The target is a bacterial protein of the DUF1877 family: MSMSGEYLRVSPDELARLRASTASIVDYLYPEDEHEHPRERRLSVDKSWHAIHYLLNGVPWEGEPPRLNAVLGGEPIGDDDLGYGPVRFLTADEVQEVADALEDVPVFVLLESFDHEALNEAEIYPHDWRGDDQERDLVSSHYTELVAFFRSAAQAGDAMLLYLS

The starting design is a 71-residue minibinder: PSKEEKKQLKIRELKKEILSLKTYIAYREFMLVKNHGDNPPEKFLGRFLTHPGKTLAEIAELEKELAEVES

Predicted starting complex, target first:
């Protein structure tokens, strides 16, 4: 079983269209080749999503906006999913709030709580945390990309789609 | 690798797979409650409940396999 945390930037106008549409949200996320979304509008934090959530919120599943919204928040959009639960959206204002919150938690602060025994006790995906530098560096790299991605989206006034795949 | 080392590797693999399937269930349940509270729309109940049901059966089979390896 593999679950990857995924993000796609969308304009507020496009979000409004998607919310009003009965079309498949999954088809929007994975269009045919000639209509692929630009790479700059997509981010994957791969298997780091649960650790990032836990480190930001202190718990495996709960939290409060704006930190909740970095990984597990947002409102559902569409009627289908990729088998891993609903696709969710954040408005442009919510994206701005997340971006500001993440700027207040630089990677070195986030990693102050990185403790592989605590991650295992909290049953954080992908489990079996060994405490080696490779695991820590991967989470650090993905979080750094996430902060930059939200910053860029907020500067553009974009909304966001979030999902696991 | 020794016979004991192969056994311990298998145990780690089984435990990790069981936990990953449990995380999948926990995630879906969290999303149902967060998005819909106690009264999820019927269209989401069918999709979400069908997936956890198959996953619970898979967990049960893996737990049986784990117990056999540990005996």
């Amino acid at each position: 079983m593999s679950m990857s945390g995924e993000y796609l930037r969308v304009s507020p106008d496009e979000l409004a269209r998607l919310r009003a549409s009965t079309a498949s949200i999954v088809d929007y996320l994975y269009p045919e080749d000639e209509h692929e979304h630009p790479r700059e509008r997509r981010l994957s934090v791969d298997k780091s999503w649960h650790a990032i959530h836990y480190l930001l919120n202190g718990v495996p599943w709960e939290g409060e906006p704006p930190r909740l919204n970095a990984v597990l928040g947002g409102e559902p959009i569409g009627d289908d999913d990729l088998g891993y639960g609903p696709v969710r959206f954040l408005t442009a204002d919510e994206v701005q709030e997340v971006a500001d919150a993440l700027e207040d938690v630089p990677v070195f602060v986030l990693l102050e709580s990185f403790d592989h025994e605590a991650l295992n006790e909290a049953e954080i995906y992908p489990h079996d945390w060994r405490g080696d530098d490779q695991e820590r560096d991967l989470v650090s790299s993905h979080y750094t990309e996430l902060v930059a991605f939200f910053r860029s989206a907020a500067q553009a006034g974009d909304a966001m789609l979030l999902y696991l795949s | 690798p020794s016979k004991e080392e192969k056994k311990q590797l298998k145990i780690r693999e089984l435990k990790k797979e069981i936990l990953s399937l449990k995380t999948y269930i926990a995630y879906r349940e969290f999303m149902l409650v967060k998005n819909h509270g106690d009264n999820p729309p019927e269209k989401f109940l069918g999709r979400f409940l069908t997936h956890p049901g198959k996953t619970l059966a898979e967990i049960a089979e893996l737990e049986k396999e784990l117990a056999e390896v540990e005996s």

The site is made mostly of loops. On the target, W61, L72 and L164 form a hydrophobic patch, with M1, M3 and Y84 alongside. Toward one end lies the loop containing P126, H127 and D128, and toward the other a glycine-rich stretch that carries the acidic D79 and D81.

The binder lays its first helix across this surface. Its R12, K16 and L19 meet the loop around target H127, its T23, Y24, Y27, F30 and M31 cover the middle, and its K34 and N35 reach the glycine-rich stretch. From the second helix, K43, F44 and R47 approach target D79.

All structures and outcomes here come from a structural model, so they are plausible predictions that no experiment has checked. Each variant is built on and compared with the reference, the best design up to that point.

The first variant, F44H+E70K, ranks about the same as the starting design. Binder F44 rests against target D79, whereas histidine finds no lasting partner, and binder position 70 is off the interface with either charge. A salt bridge appears between binder R47 and target D81, but there is no net gain, and neither mutation is kept.

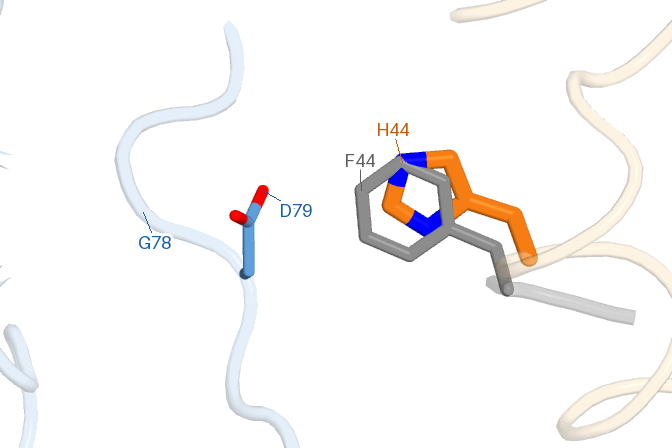
F44H beside target G78 and D79, with the old side chain in gray, the new one in orange and target residues in blue. These views use one predicted model apiece and draw its polar contacts as dashes; the text goes by what most predictions agree on, which may be fewer bonds.

Y27F is predicted to be neutral. In the middle of the binder's first helix, phenylalanine sits against target W61, L72 and L164 just as tyrosine does, which suggests that the hydroxyl is dispensable. Nearby contacts shuffle, with target P86 meeting binder F44 and R47 in place of M31. The reference keeps its tyrosine.

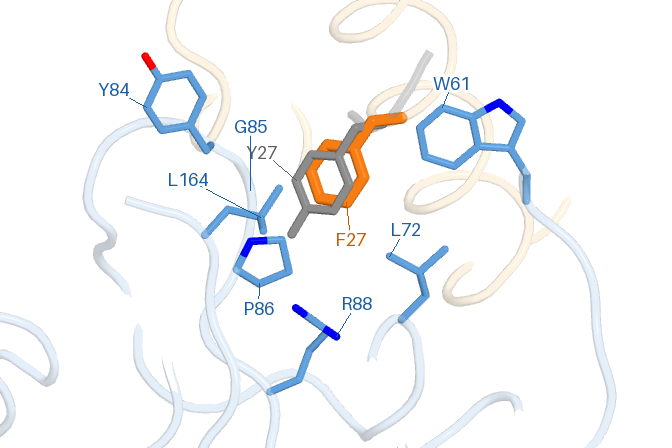
Y27F among target W61, L72, Y84, P86 and L164.

F44V ranks better and becomes the new reference. Valine gives up the phenylalanine's contact with target D79 and makes no steady one of its own. A large nonpolar ring is a poor partner for a carboxylate, but histidine also lost that contact, alongside E70K, without any benefit. The contacts therefore leave the gain unexplained.

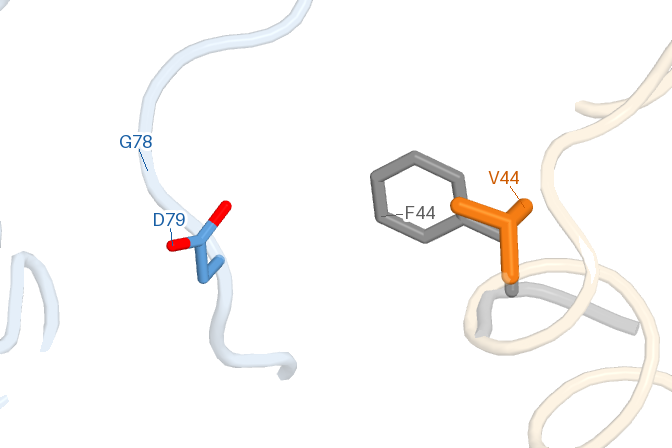
F44V next to target G78 and D79.

K16V+F30L is a poorer predicted binder than this reference. Binder K16 lies along target P126 and D128, while valine reaches only D128. Binder F30 spans target W61, E62 and L72, while leucine retains only W61, and binder K34 also lets go of target G73 and G74. Both shorter side chains cover less of the target, so either could be responsible.

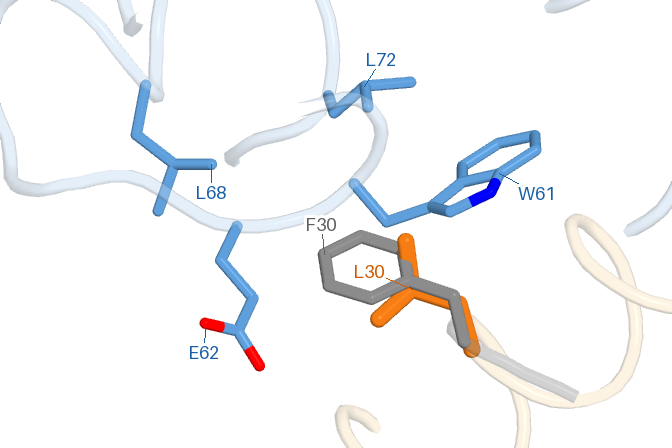
F30L with target W61, E62, L68 and L72.

A26S leaves the ranking essentially unchanged and is not carried forward. Alanine and serine both fit against target W61 from the first helix. This small position seems to tolerate a hydroxyl, though the serine gains no hydrogen bond to the target.

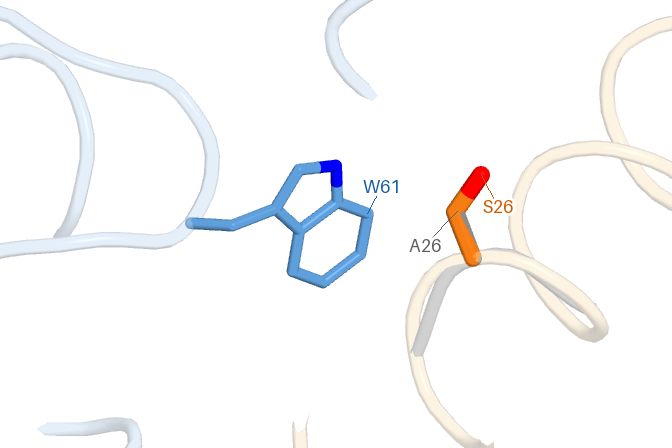
A26S against target W61.

Y27R+N35S is computed to be strongly unfavorable. Arginine at binder position 27 still touches target W61 and L164, reaches W49 and hydrogen bonds to the Y84 backbone, but it loses L72. Serine at position 35 stays against target P76 and adds a hydrogen bond to R88. The likeliest cost is a charge placed in a hydrophobic patch, where new hydrogen bonds may not repay the loss of water, although the two mutations are not tested separately.

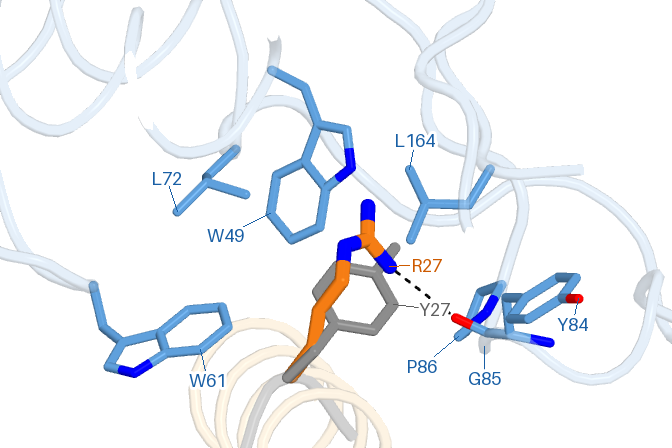
Y27R amid target W49, W61, L72, Y84 and L164.

F30L+N35H ranks worse. Leucine at binder position 30 again holds on to target W61 while losing E62 and L72, and histidine at position 35 keeps the asparagine's contact with target P76. New contacts elsewhere, including a hydrogen bond from binder Y27 to target R88, do not make up the difference. Suspicion falls on the missing ring, though N35H may contribute.

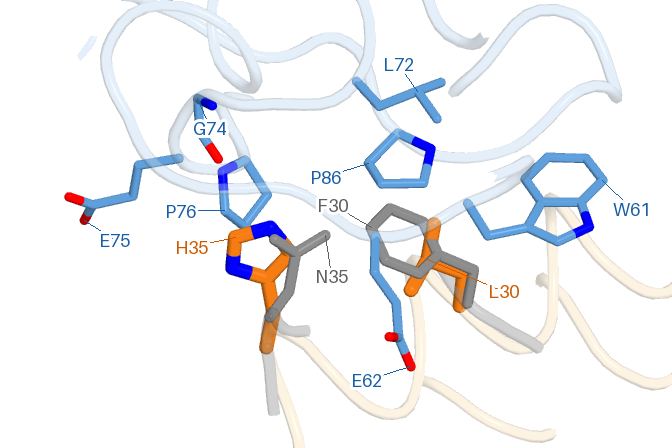
F30L and N35H with target W61, E62, L72 and P76.

On its own, K16A is predicted to be deleterious. The binder's lysine extends over target P126 and D128, whereas alanine only grazes H127 and D128. Lysine offers a long hydrocarbon stem as well as a positive tip, and both plausibly suit a loop that presents a proline near an aspartate.

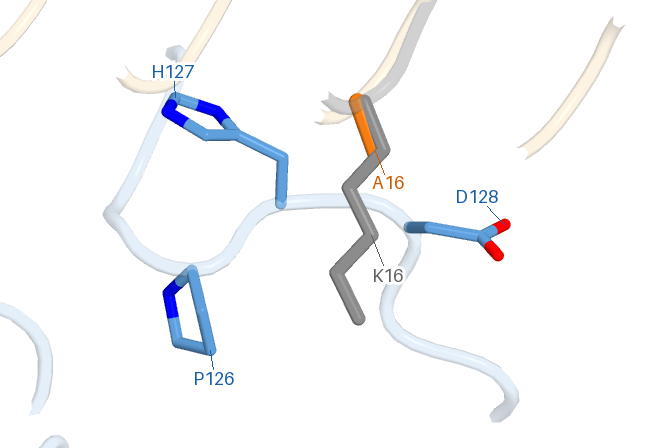
K16A facing target P126, H127 and D128.

H36L also makes a poorer predicted binder. At the end of the first helix, H36 just brushes target P76, and leucine has no stable contact. Elsewhere, binder R28 leaves target G85, and binder R47 loses its hydrogen bond to the backbone of target D79. So faint a direct contact hardly explains the result, and an effect on how the helix ends is only a possibility.

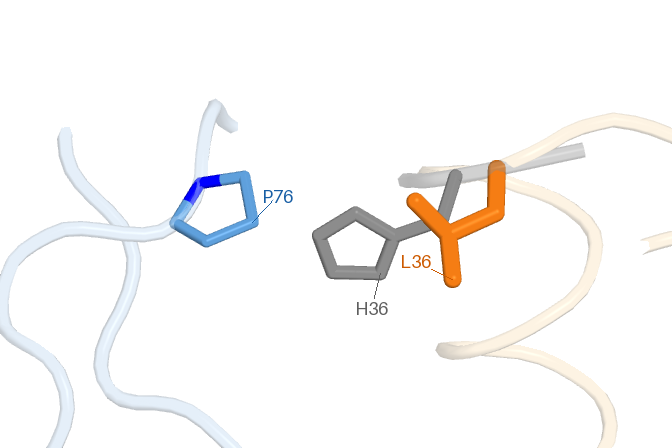
H36L near target P76.

F30K ranks far worse. The new lysine stays against target W61 and forms a salt bridge with E62, but it no longer reaches L72, and binder K34 again parts from target G73 and G74. With just one mutation, the loss can be assigned to position 30. An ion pair at the surface is apparently a poor substitute for a broad ring covering nonpolar side chains.

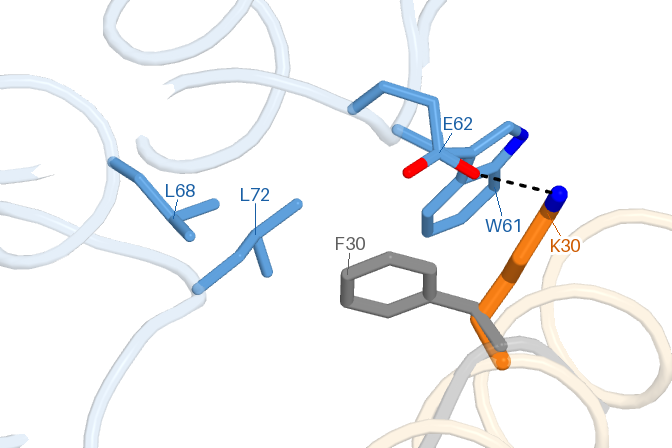
F30K with target W61, E62, L68 and L72.

E42P+P52K is predicted to be beneficial, and both mutations join F44V in the reference. The two positions lie in the binder's second helix, and neither has a steady target contact before or after. The interface even sheds the contacts of binder T23 with target Y125 and binder R28 with target G85, so it offers no explanation.

The binder's own fold might. Proline is often comfortable at the start of a helix, where position 42 sits, and disruptive farther in, where position 52 sits. The pair may thus steady the helix, but the share of each mutation is unknown.

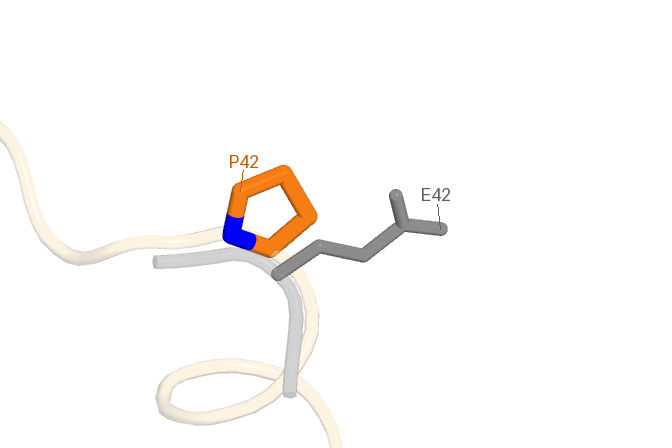
E42P on the binder, with no target residue close enough to be drawn.

D38F+K43R is computed to be neutral and is not adopted. Binder position 38, in the loop between the helices, stays clear of the target. K43 has no persistent contact in the current reference, and arginine there forms a salt bridge with target D79. Water competes well for exposed charges, which may be why the added pair brings no evident reward.

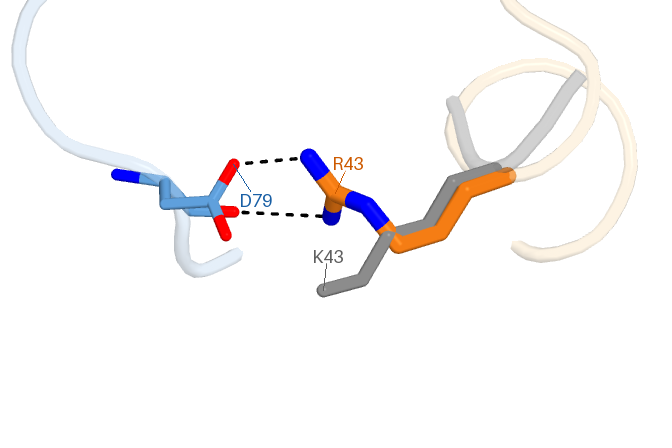
K43R beside target D79.

Y24L ranks level with the reference, which stays as it is. Leucine preserves this first-helix position's contacts with target M1, M3 and Y84, but cannot make the tyrosine's hydrogen bond to the G83 backbone. Binder H51 picks up a hydrogen bond to that backbone instead. Nonpolar coverage seems sufficient here, perhaps helped by that replacement.

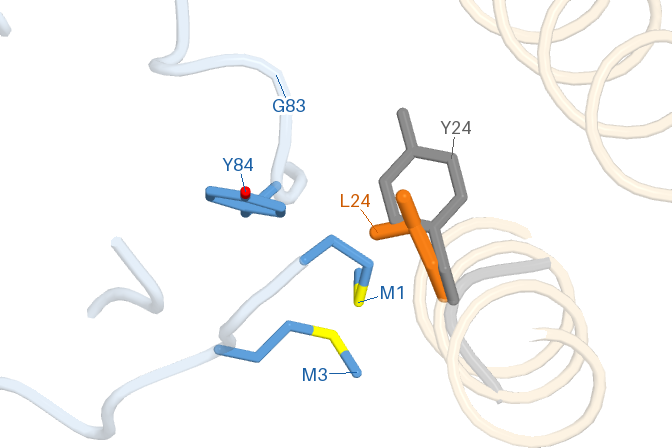
Y24L among target M1, M3, G83 and Y84.

Y27V is computed to be unfavorable. Valine remains in touch with target W61 and L164 but falls short of L72. Since phenylalanine keeps that contact and is neutral, while the arginine variant also loses it and fares badly, binder position 27 appears to need reach as well as hydrophobic character. Valine's modest helix propensity could add to the cost.

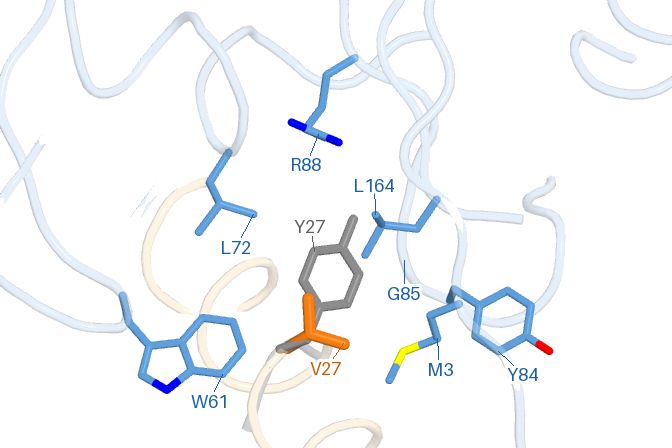
Y27V surrounded by target M3, W61, L72, Y84 and L164.

The charge reversal R12E is predicted to be neutral, so R12 stays. The binder's arginine forms a salt bridge with target D128 but also lies against the like-charged target R130. Glutamate merely skims D128. Giving up an attraction and a repulsion together may come out roughly even.

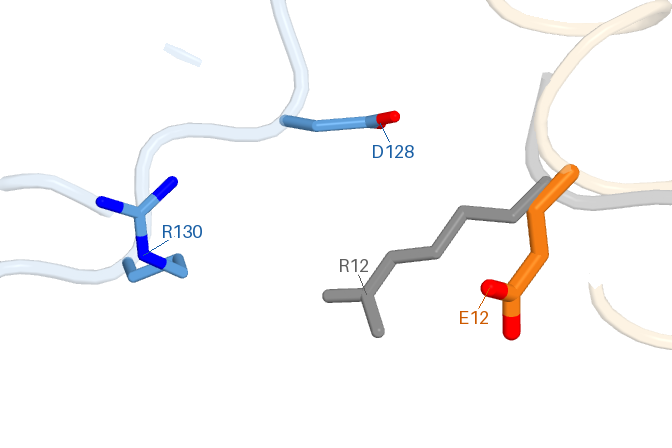
R12E opposite target D128 and R130.

With R28I, the ranking again holds steady and the reference is unchanged. Binder R28 makes a salt bridge with target D81 and a hydrogen bond to the G83 backbone, while isoleucine engages nothing consistently. These polar contacts look convincing in the structure, yet they seem to contribute little on balance.

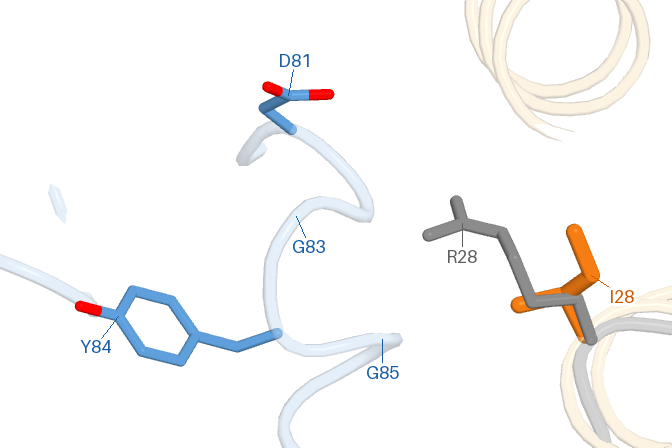
R28I near target D81, G83, Y84 and G85.

R12W+F30L is a poorer predicted binder. Tryptophan at binder position 12 trades the salt bridge with target D128 for a hydrogen bond and leaves target R130. Leucine at position 30 once more keeps target W61 without E62 or L72. F30L is never tested alone, but every variant containing it ranks worse, making it the more probable cause.

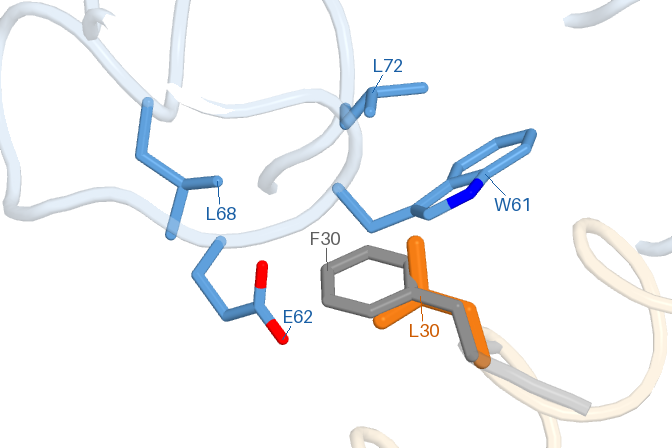
F30L alongside target W61, E62, L68 and L72.

The best design overall is F44V+E42P+P52K, which ranks far better than the start and has a confidently predicted interface: PSKEEKKQLKIRELKKEILSLKTYIAYREFMLVKNHGDNPPPKVLGRFLTHKGKTLAEIAELEKELAEVES

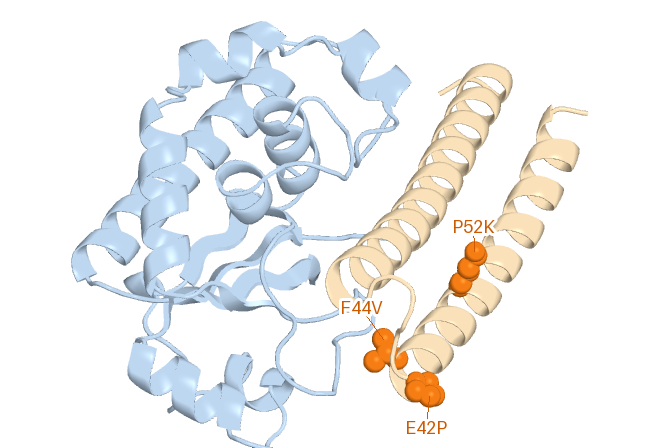
The whole final complex, with the target in pale blue, the binder in pale orange and the side chains of F44V, E42P and P52K as orange spheres.

For this target, the predictions favor a helix that presents aromatic rings at binder positions 27 and 30, large enough to cover both target W61 and L72. Tyrosine or phenylalanine serves at 27, and phenylalanine is the best of those tried at 30. Variants with smaller aliphatic residues at these positions rank worse, and those with positive charges far worse, even when they add hydrogen bonds or a salt bridge. Binder position 16 favors a long side chain such as lysine against target P126 and D128, and position 36 prefers histidine to leucine.

There is more freedom around this core. The binder tolerates leucine at 24 and serine at 26, and its salt bridges from positions 12, 28 and 43 appear optional. The predicted gains come from the second helix, through valine at 44 and the pairing of proline at 42 with lysine at 52, none of which steadily touches the target. The favored design thus keeps the aromatic center and K16 intact while refining the helix that supports them.